Interviewer: What stands out at this site?

Designer: A tryptophan on a target helix, its broad ring lying against the helix of a 69-residue minibinder. The target is a bacterial histidine phosphatase family protein. Every structure and effect here comes from computer prediction, with no binding measured.

Interviewer: The target sequence is: MDLIIVRHARPQRIENNDTGSPADPSLSELGVKQAEAVANFLREEKVDRIVSSSMKRAVETAQPLSSMVNKTISQRDDLRESDHNSSSYIPVEEMTYDSAPVQAYMNDPQAVFEGDYDAFRNRVVGAFNDLIVTHKGETVVVFCHGMVTSVYLQTLWELENPFMIQPDYTGITRVQASSSGFRTVRSINETGHVRDLIERPKFGKKN

The starting binder is: MKKLKEYERDGYRIIIEIDEYDNVYLTIIDENGKESHQDLSLAMVQSEEEKRKLIEKHPETAFNYVKSR

Computed backbone of the complex, before any changes:
Amino acid sequence: MDLIIVRHARPQRIENNDTGSPADPSLSELGVKQAEAVANFLREEKVDRIVSSSMKRAVETAQPLSSMVNKTISQRDDLRESDHNSSSYIPVEEMTYDSAPVQAYMNDPQAVFEGDYDAFRNRVVGAFNDLIVTHKGETVVVFCHGMVTSVYLQTLWELENPFMIQPDYTGITRVQASSSGFRTVRSINETGHVRDLIERPKFGKKN
Amino acid sequence: MKKLKEYERDGYRIIIEIDEYDNVYLTIIDENGKESHQDLSLAMVQSEEEKRKLIEKHPETAFNYVKSR
């Protein structure tokens, strides 16, 4: 079976929504263009099933492909991002070297593996394993999030930490799962469809 | 943007570029001139050795996929 893993397109920024409810932004105007681009790129694929995180930005990213190939979107709560309960959403590409999350990682990289992060990794790995077992012989397109994809790649490639590979908005990662239990990363962050529509992180060491 | 490496393999042209923020851009061009792109952000990778390992591993994985499809 084949997993085609797509990070959701660029959402609107929400800074303290003041409702006390978790932030769940819609796509930005650029995000709509990105969602259309990934759908056009994938429309000729063998698409047996479309699965999405239940978060609005992921569902909206899946909608153009769903319409083009006439497949319904199955939503899953276990594919939600690590921060799905947060009252704010700031795209990681807008973070700087001085950002609190970046500084926390740089000061203590091992802390990312303690506490709630192990539960997040187990949830993500469990979600993909369930899709693999349930959809044998199928090609499943999965619309989800940056940290969901990064943690899955960390697990499959035995990376030191989940931040070593970050997909772009609508970046495509392909995993082949065999009946013998092999999980093969086929591609990472394919971006040919959106190369002129994405912004790259600016928090490298040179700044 | 800097070119880190450009080489040919089995009739494919492989181009690896890096920007000032450690974003790595991988382009693979097949014998018909069709391009594929797989990119990495290494900004959060603290170890230069781990960066080097990823820059070696990623193009090999990407090439095997492009060749097999």

Each mutant is compared with the best design so far. Is Y65H likely to hurt the interaction?

Designer: Yes, it likely does. The binder's Tyr65 lies against the target's Arg174, Arg186 and Ser187, and hydrogen-bonds to Arg174. Histidine keeps the Arg186 and Ser187 contacts but seems too short to reach Arg174. A new salt bridge from binder Arg69 to target Glu45 doesn't compensate.

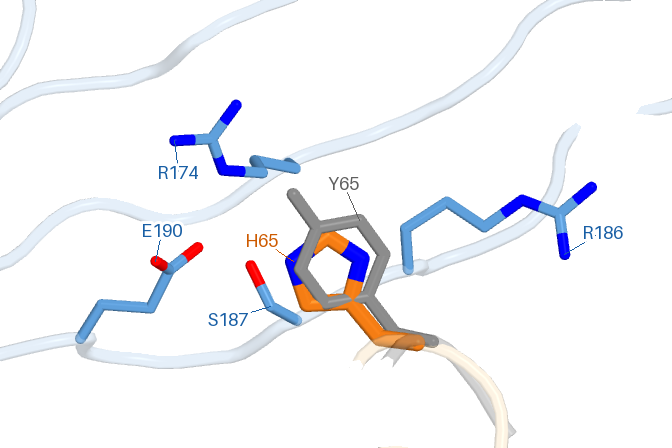
Y65H beside Arg174, Arg186 and Ser187, with the old side chain gray, the new one orange and target residues blue. These views use one predicted model apiece and draw its polar contacts as dashes; a bond that most other predictions lack is treated as absent in the text.

Interviewer: Does N23R+K51R lose or gain affinity?

Designer: It is predicted to lose a great deal, with no reliable binding pose. Binder Asn23 rests on target Arg200 and hydrogen-bonds to the Pro201 backbone, while binder Lys51 only grazes target Lys205. Arginine beside Arg200 could be repelled, but neither mutation is tested alone.

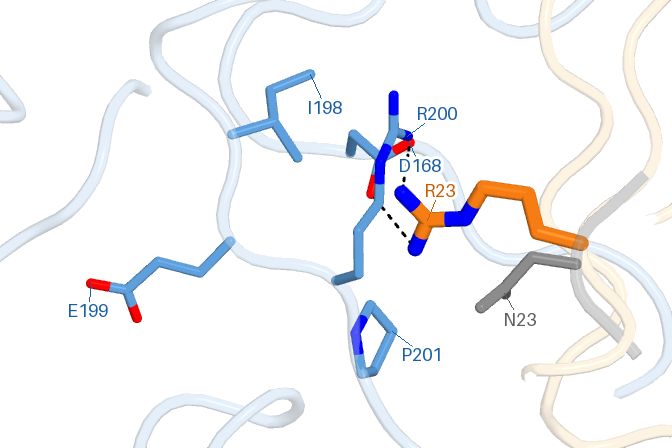
N23R near the target's Asp168, Arg200 and Pro201.

Interviewer: With Q38I, would the complex be more or less stable?

Designer: Much less stable, as modelled. Binder Gln38 contacts the target's Ser187 and Glu190 and hydrogen-bonds to its Ile188 backbone. Isoleucine keeps only Glu190. Its branched, nonpolar side chain cannot make that hydrogen bond, which probably matters.

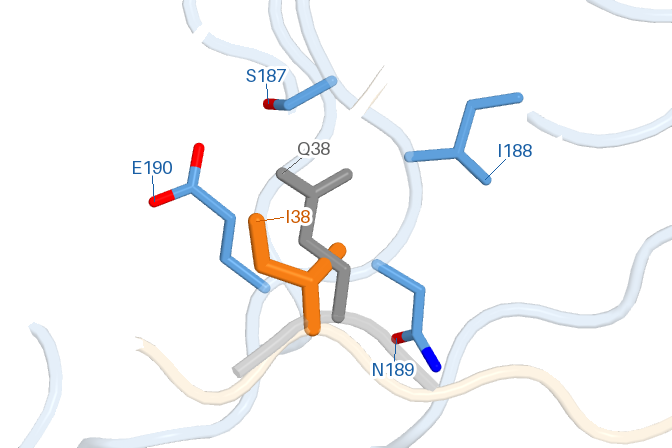
Q38I beside the target's Ser187, Ile188 and Glu190.

Interviewer: Does L54P reduce affinity?

Designer: Yes, sharply, the prediction says, and no convincing complex forms. Leu54, on the binder's helix, nestles against the target's hydrophobic Met164 and Ile165. Proline has less reach and lacks the backbone NH a helix needs, so it may spoil both packing and fold.

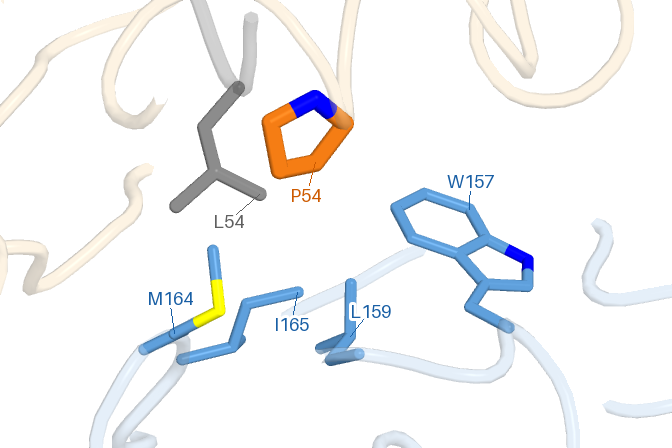
L54P facing the target's Trp157, Met164 and Ile165.

Interviewer: What does H37E do to binding?

Designer: Decline, predicted to be steep. His37, on the binder's fourth strand, pairs backbone to backbone with target Thr191, touches Gly192 and Arg195, and hydrogen-bonds to Arg195. Glutamate might seem a natural partner for arginine, yet no dependable pose emerges. The contacts don't explain why.

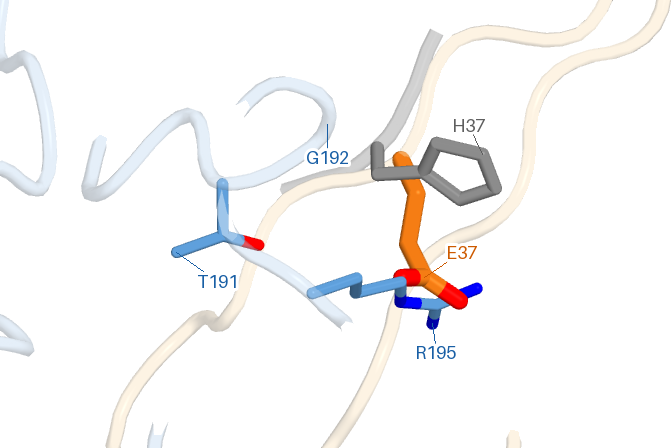
H37E laid onto the earlier design's pose, near the target's Thr191, Gly192 and Arg195.

Interviewer: Does H37Y+R52M disrupt association?

Designer: No, association is predicted to improve, making this the best design so far. Binder Tyr37 keeps the pairing with target Thr191 and the packing against Gly192 and Arg195, though the hydrogen bond to Arg195 goes. Binder position 52 has no lasting target contact before or after. The larger ring may suit arginine's flat face, but the credit belongs to the pair.

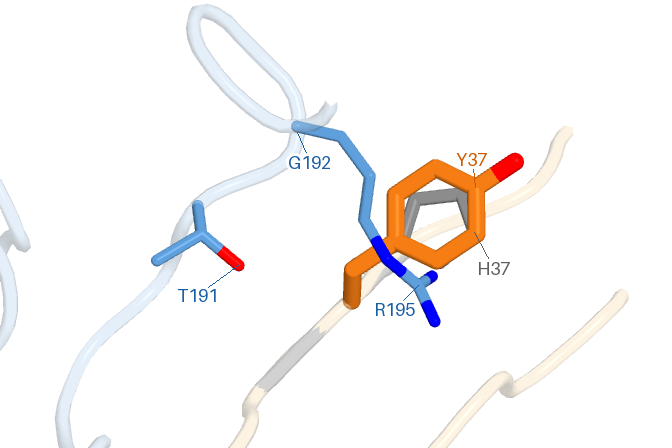
H37Y against the target's Thr191, Gly192 and Arg195.

Interviewer: Is D39W likely to hurt the interaction?

Designer: Yes, probably badly. Binder Asp39 pairs its backbone with target Asn189, hydrogen-bonds to Thr191 and forms salt bridges with Arg195 and Arg200. Tryptophan merely brushes Ile188, Asn189 and Thr191, and binder Tyr37 loses its backbone pairing too. A bulky, neutral ring appears to pry the strand away.

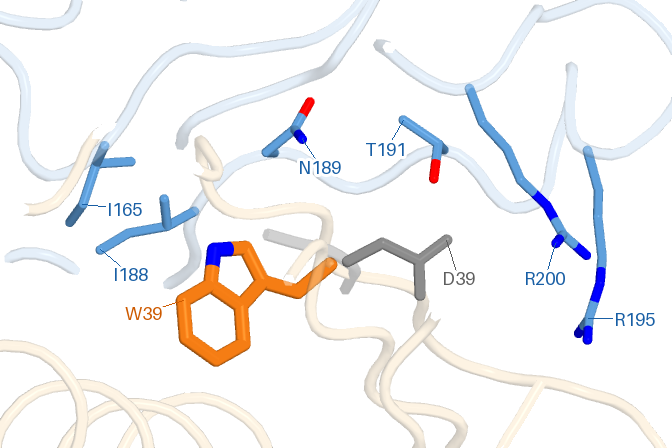
D39W among the target's Asn189, Thr191, Arg195 and Arg200.

Interviewer: Does Q46V lose or gain affinity?

Designer: It loses heavily in the prediction, leaving no trustworthy pose. Gln46, in a binder loop, leans on target Tyr105. Valine is shorter and branches close to the backbone, so it might miss that contact or reshape the loop.

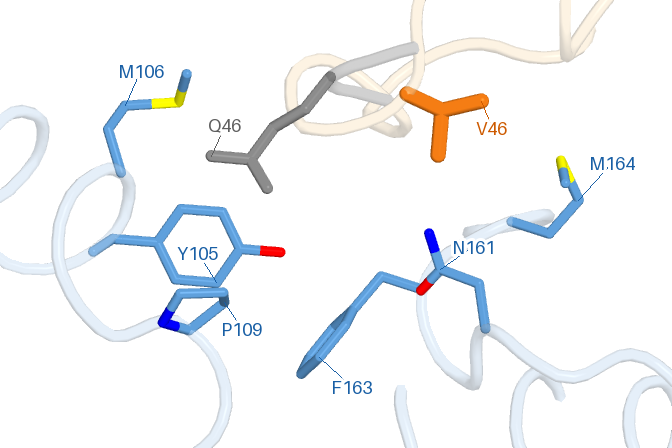
Q46V near the target's Tyr105, Met106 and Pro109.

Interviewer: Would D22E make the complex more or less stable?

Designer: Far less stable, as computed, with no well-defined placement. Asp22 starts the binder's third strand and has only slight contact with target Lys205, which hardly explains the result. Perhaps the shorter acid supports the binder's own turn.

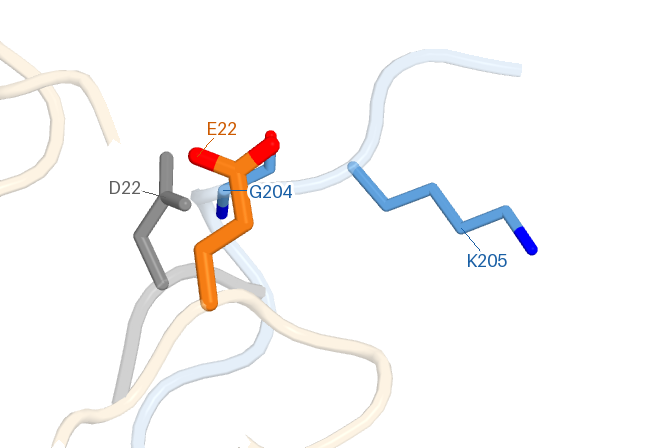
D22E near the target's Gly204 and Lys205.

Interviewer: Does V45K reduce affinity?

Designer: Yes, a large drop is expected, and the binder finds no clear pose. Its loop residue Val45 sits against target Met164. Lysine would bring a long, charged side chain to a greasy surface, plausibly a poor match.

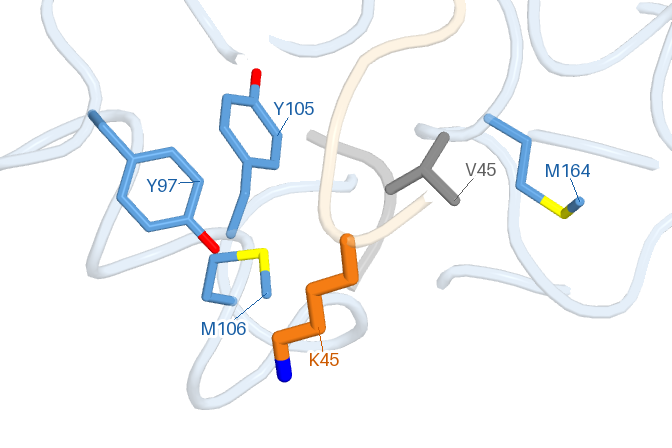
V45K near the target's Tyr105, Met106 and Met164.

Interviewer: How would you sum up the effect of K57R?

Designer: A predicted improvement, so it joins H37Y+R52M in the best design so far. Lys57, on the binder's helix, lies against that target tryptophan, Trp157. Arginine keeps the contact and adds a hydrogen bond to the Trp157 backbone. Its longer reach and extra hydrogen-bond donors probably account for the gain.

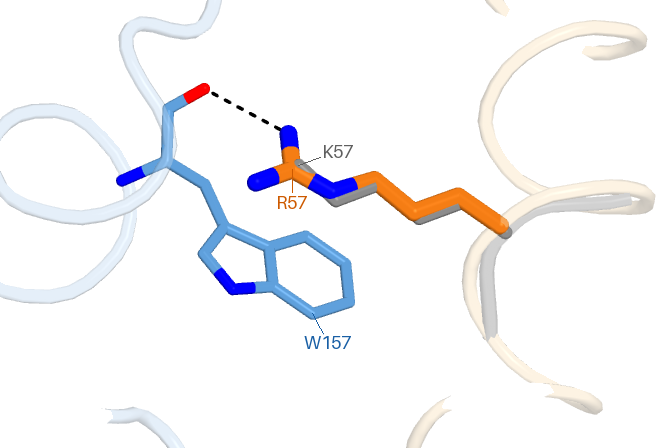
K57R against the target's Trp157.

Interviewer: Does Y37Q disrupt association?

Designer: No, predicted association is about the same, and Tyr37 stays. Glutamine preserves the backbone pairing with target Thr191 and the contacts with Gly192 and Arg195, while binder Tyr25, Leu26 and Thr27 pick up contacts with Arg195. So a ring seems unnecessary here.

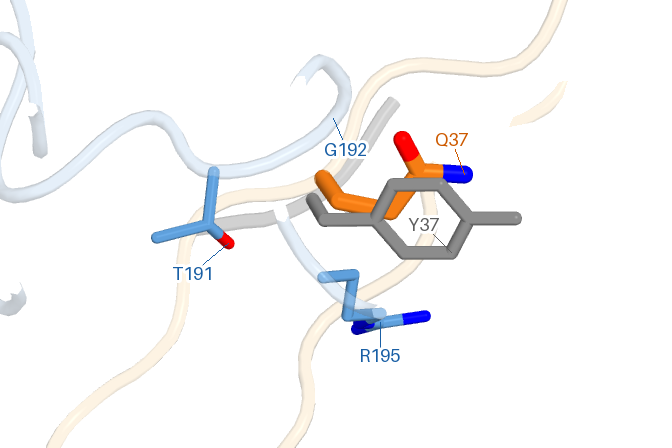
Y37Q beside the target's Thr191, Gly192 and Arg195.

Interviewer: Is Q46T+R57K likely to hurt the interaction?

Designer: Yes, likely severely, and no credible pose remains. Restoring binder Lys57 presumably gives up the hydrogen bond to target Trp157. Binder Gln46 now only skims target Met106 and Pro109, but threonine branches like valine and may trouble the loop. Their shares of the loss can't be separated.

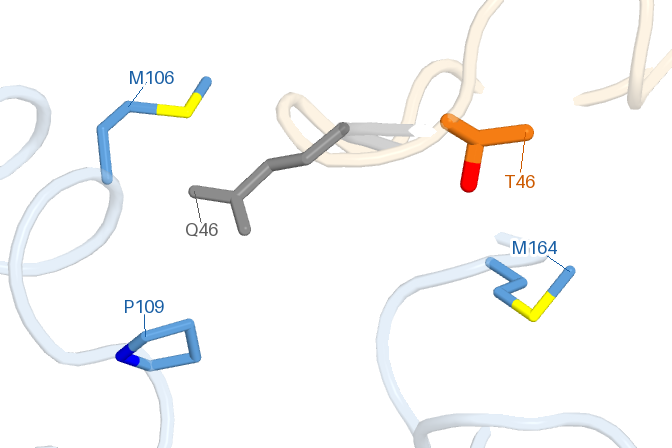
Q46T laid onto the earlier design's pose, near the target's Met106, Pro109 and Met164.

Interviewer: Does Q38E lose or gain affinity?

Designer: It gains predicted affinity and is carried forward. Binder Glu38 keeps glutamine's contacts with target Ser187 and Glu190 and its hydrogen bond to the Ile188 backbone, and now also packs against Ile188. Elsewhere, binder Glu20 gains a salt bridge with target Lys206, while binder Asp39 loses its bridge to Arg200. Glutamate's similar shape probably preserves the fit, though why an acid helps beside Glu190 is unclear.

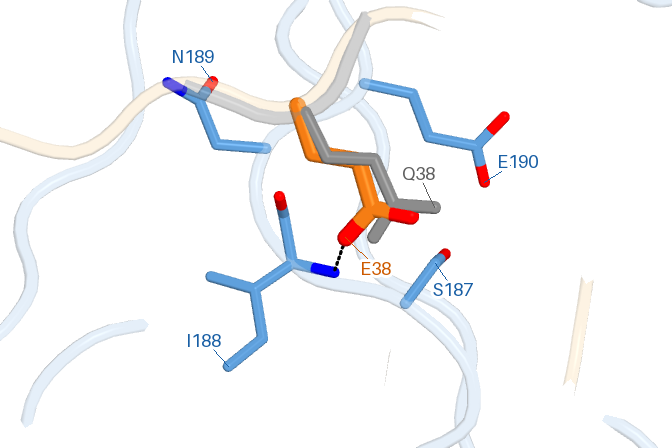
Q38E beside the target's Ser187, Ile188 and Glu190.

Interviewer: With D39Y, would the complex be more or less stable?

Designer: Much less stable, by prediction. Tyrosine touches the target's Asp168, Asn189 and Pro201, but gives up aspartate's backbone pairing with Asn189, hydrogen bond to Thr191 and salt bridge to Arg195. As with tryptophan, ring packing seems unable to replace that polar network.

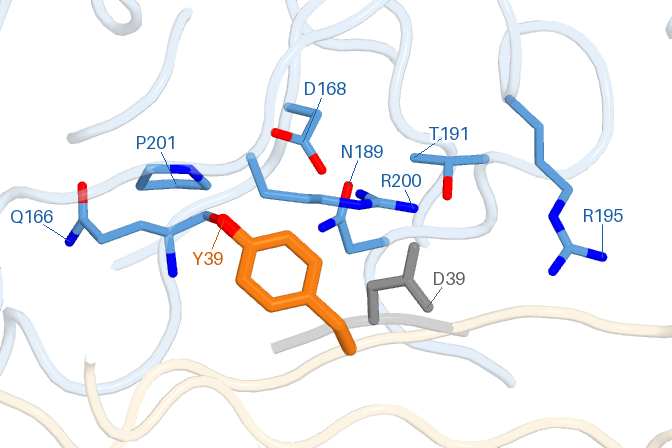
D39Y among the target's Asp168, Asn189, Thr191, Arg195 and Pro201.

Interviewer: Which design is best overall?

Designer: The one carrying H37Y+Q38E+R52M+K57R. It is predicted to bind far better than the start, with a confidently modelled interface.

Its sequence is: MKKLKEYERDGYRIIIEIDEYDNVYLTIIDENGKESYEDLSLAMVQSEEEKMKLIERHPETAFNYVKSR

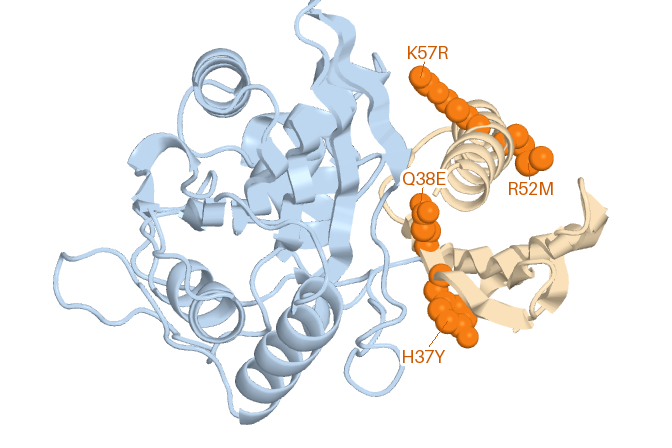
The final complex, with the target pale blue, the binder pale orange and side chains that differ from the start as orange spheres.

Interviewer: What does this target want from a binder?

Designer: The predictions favor a strand paired with the target's Asn189 and Thr191. On that binder strand, position 39 suits a small acid, aspartate, reaching Arg195. Position 38 suits a long polar side chain that hydrogen-bonds to the Ile188 backbone, preferably glutamate. Position 37 accepts tyrosine or glutamine about equally.

They also favor hydrophobic Val45 and Leu54 against the target's Met164, Arg57 against its Trp157, and Tyr65 by its Arg174 and Arg186. Asp22, Asn23 and Gln46 are safest left in the binder, though Asn23 only changes as part of a pair.

The substitutions to avoid, on these predictions, are bulky rings at 39, isoleucine at 38, glutamate at 22 or 37, lysine at 45, short branched side chains at 46, histidine at 65 and proline at 54 in the helix.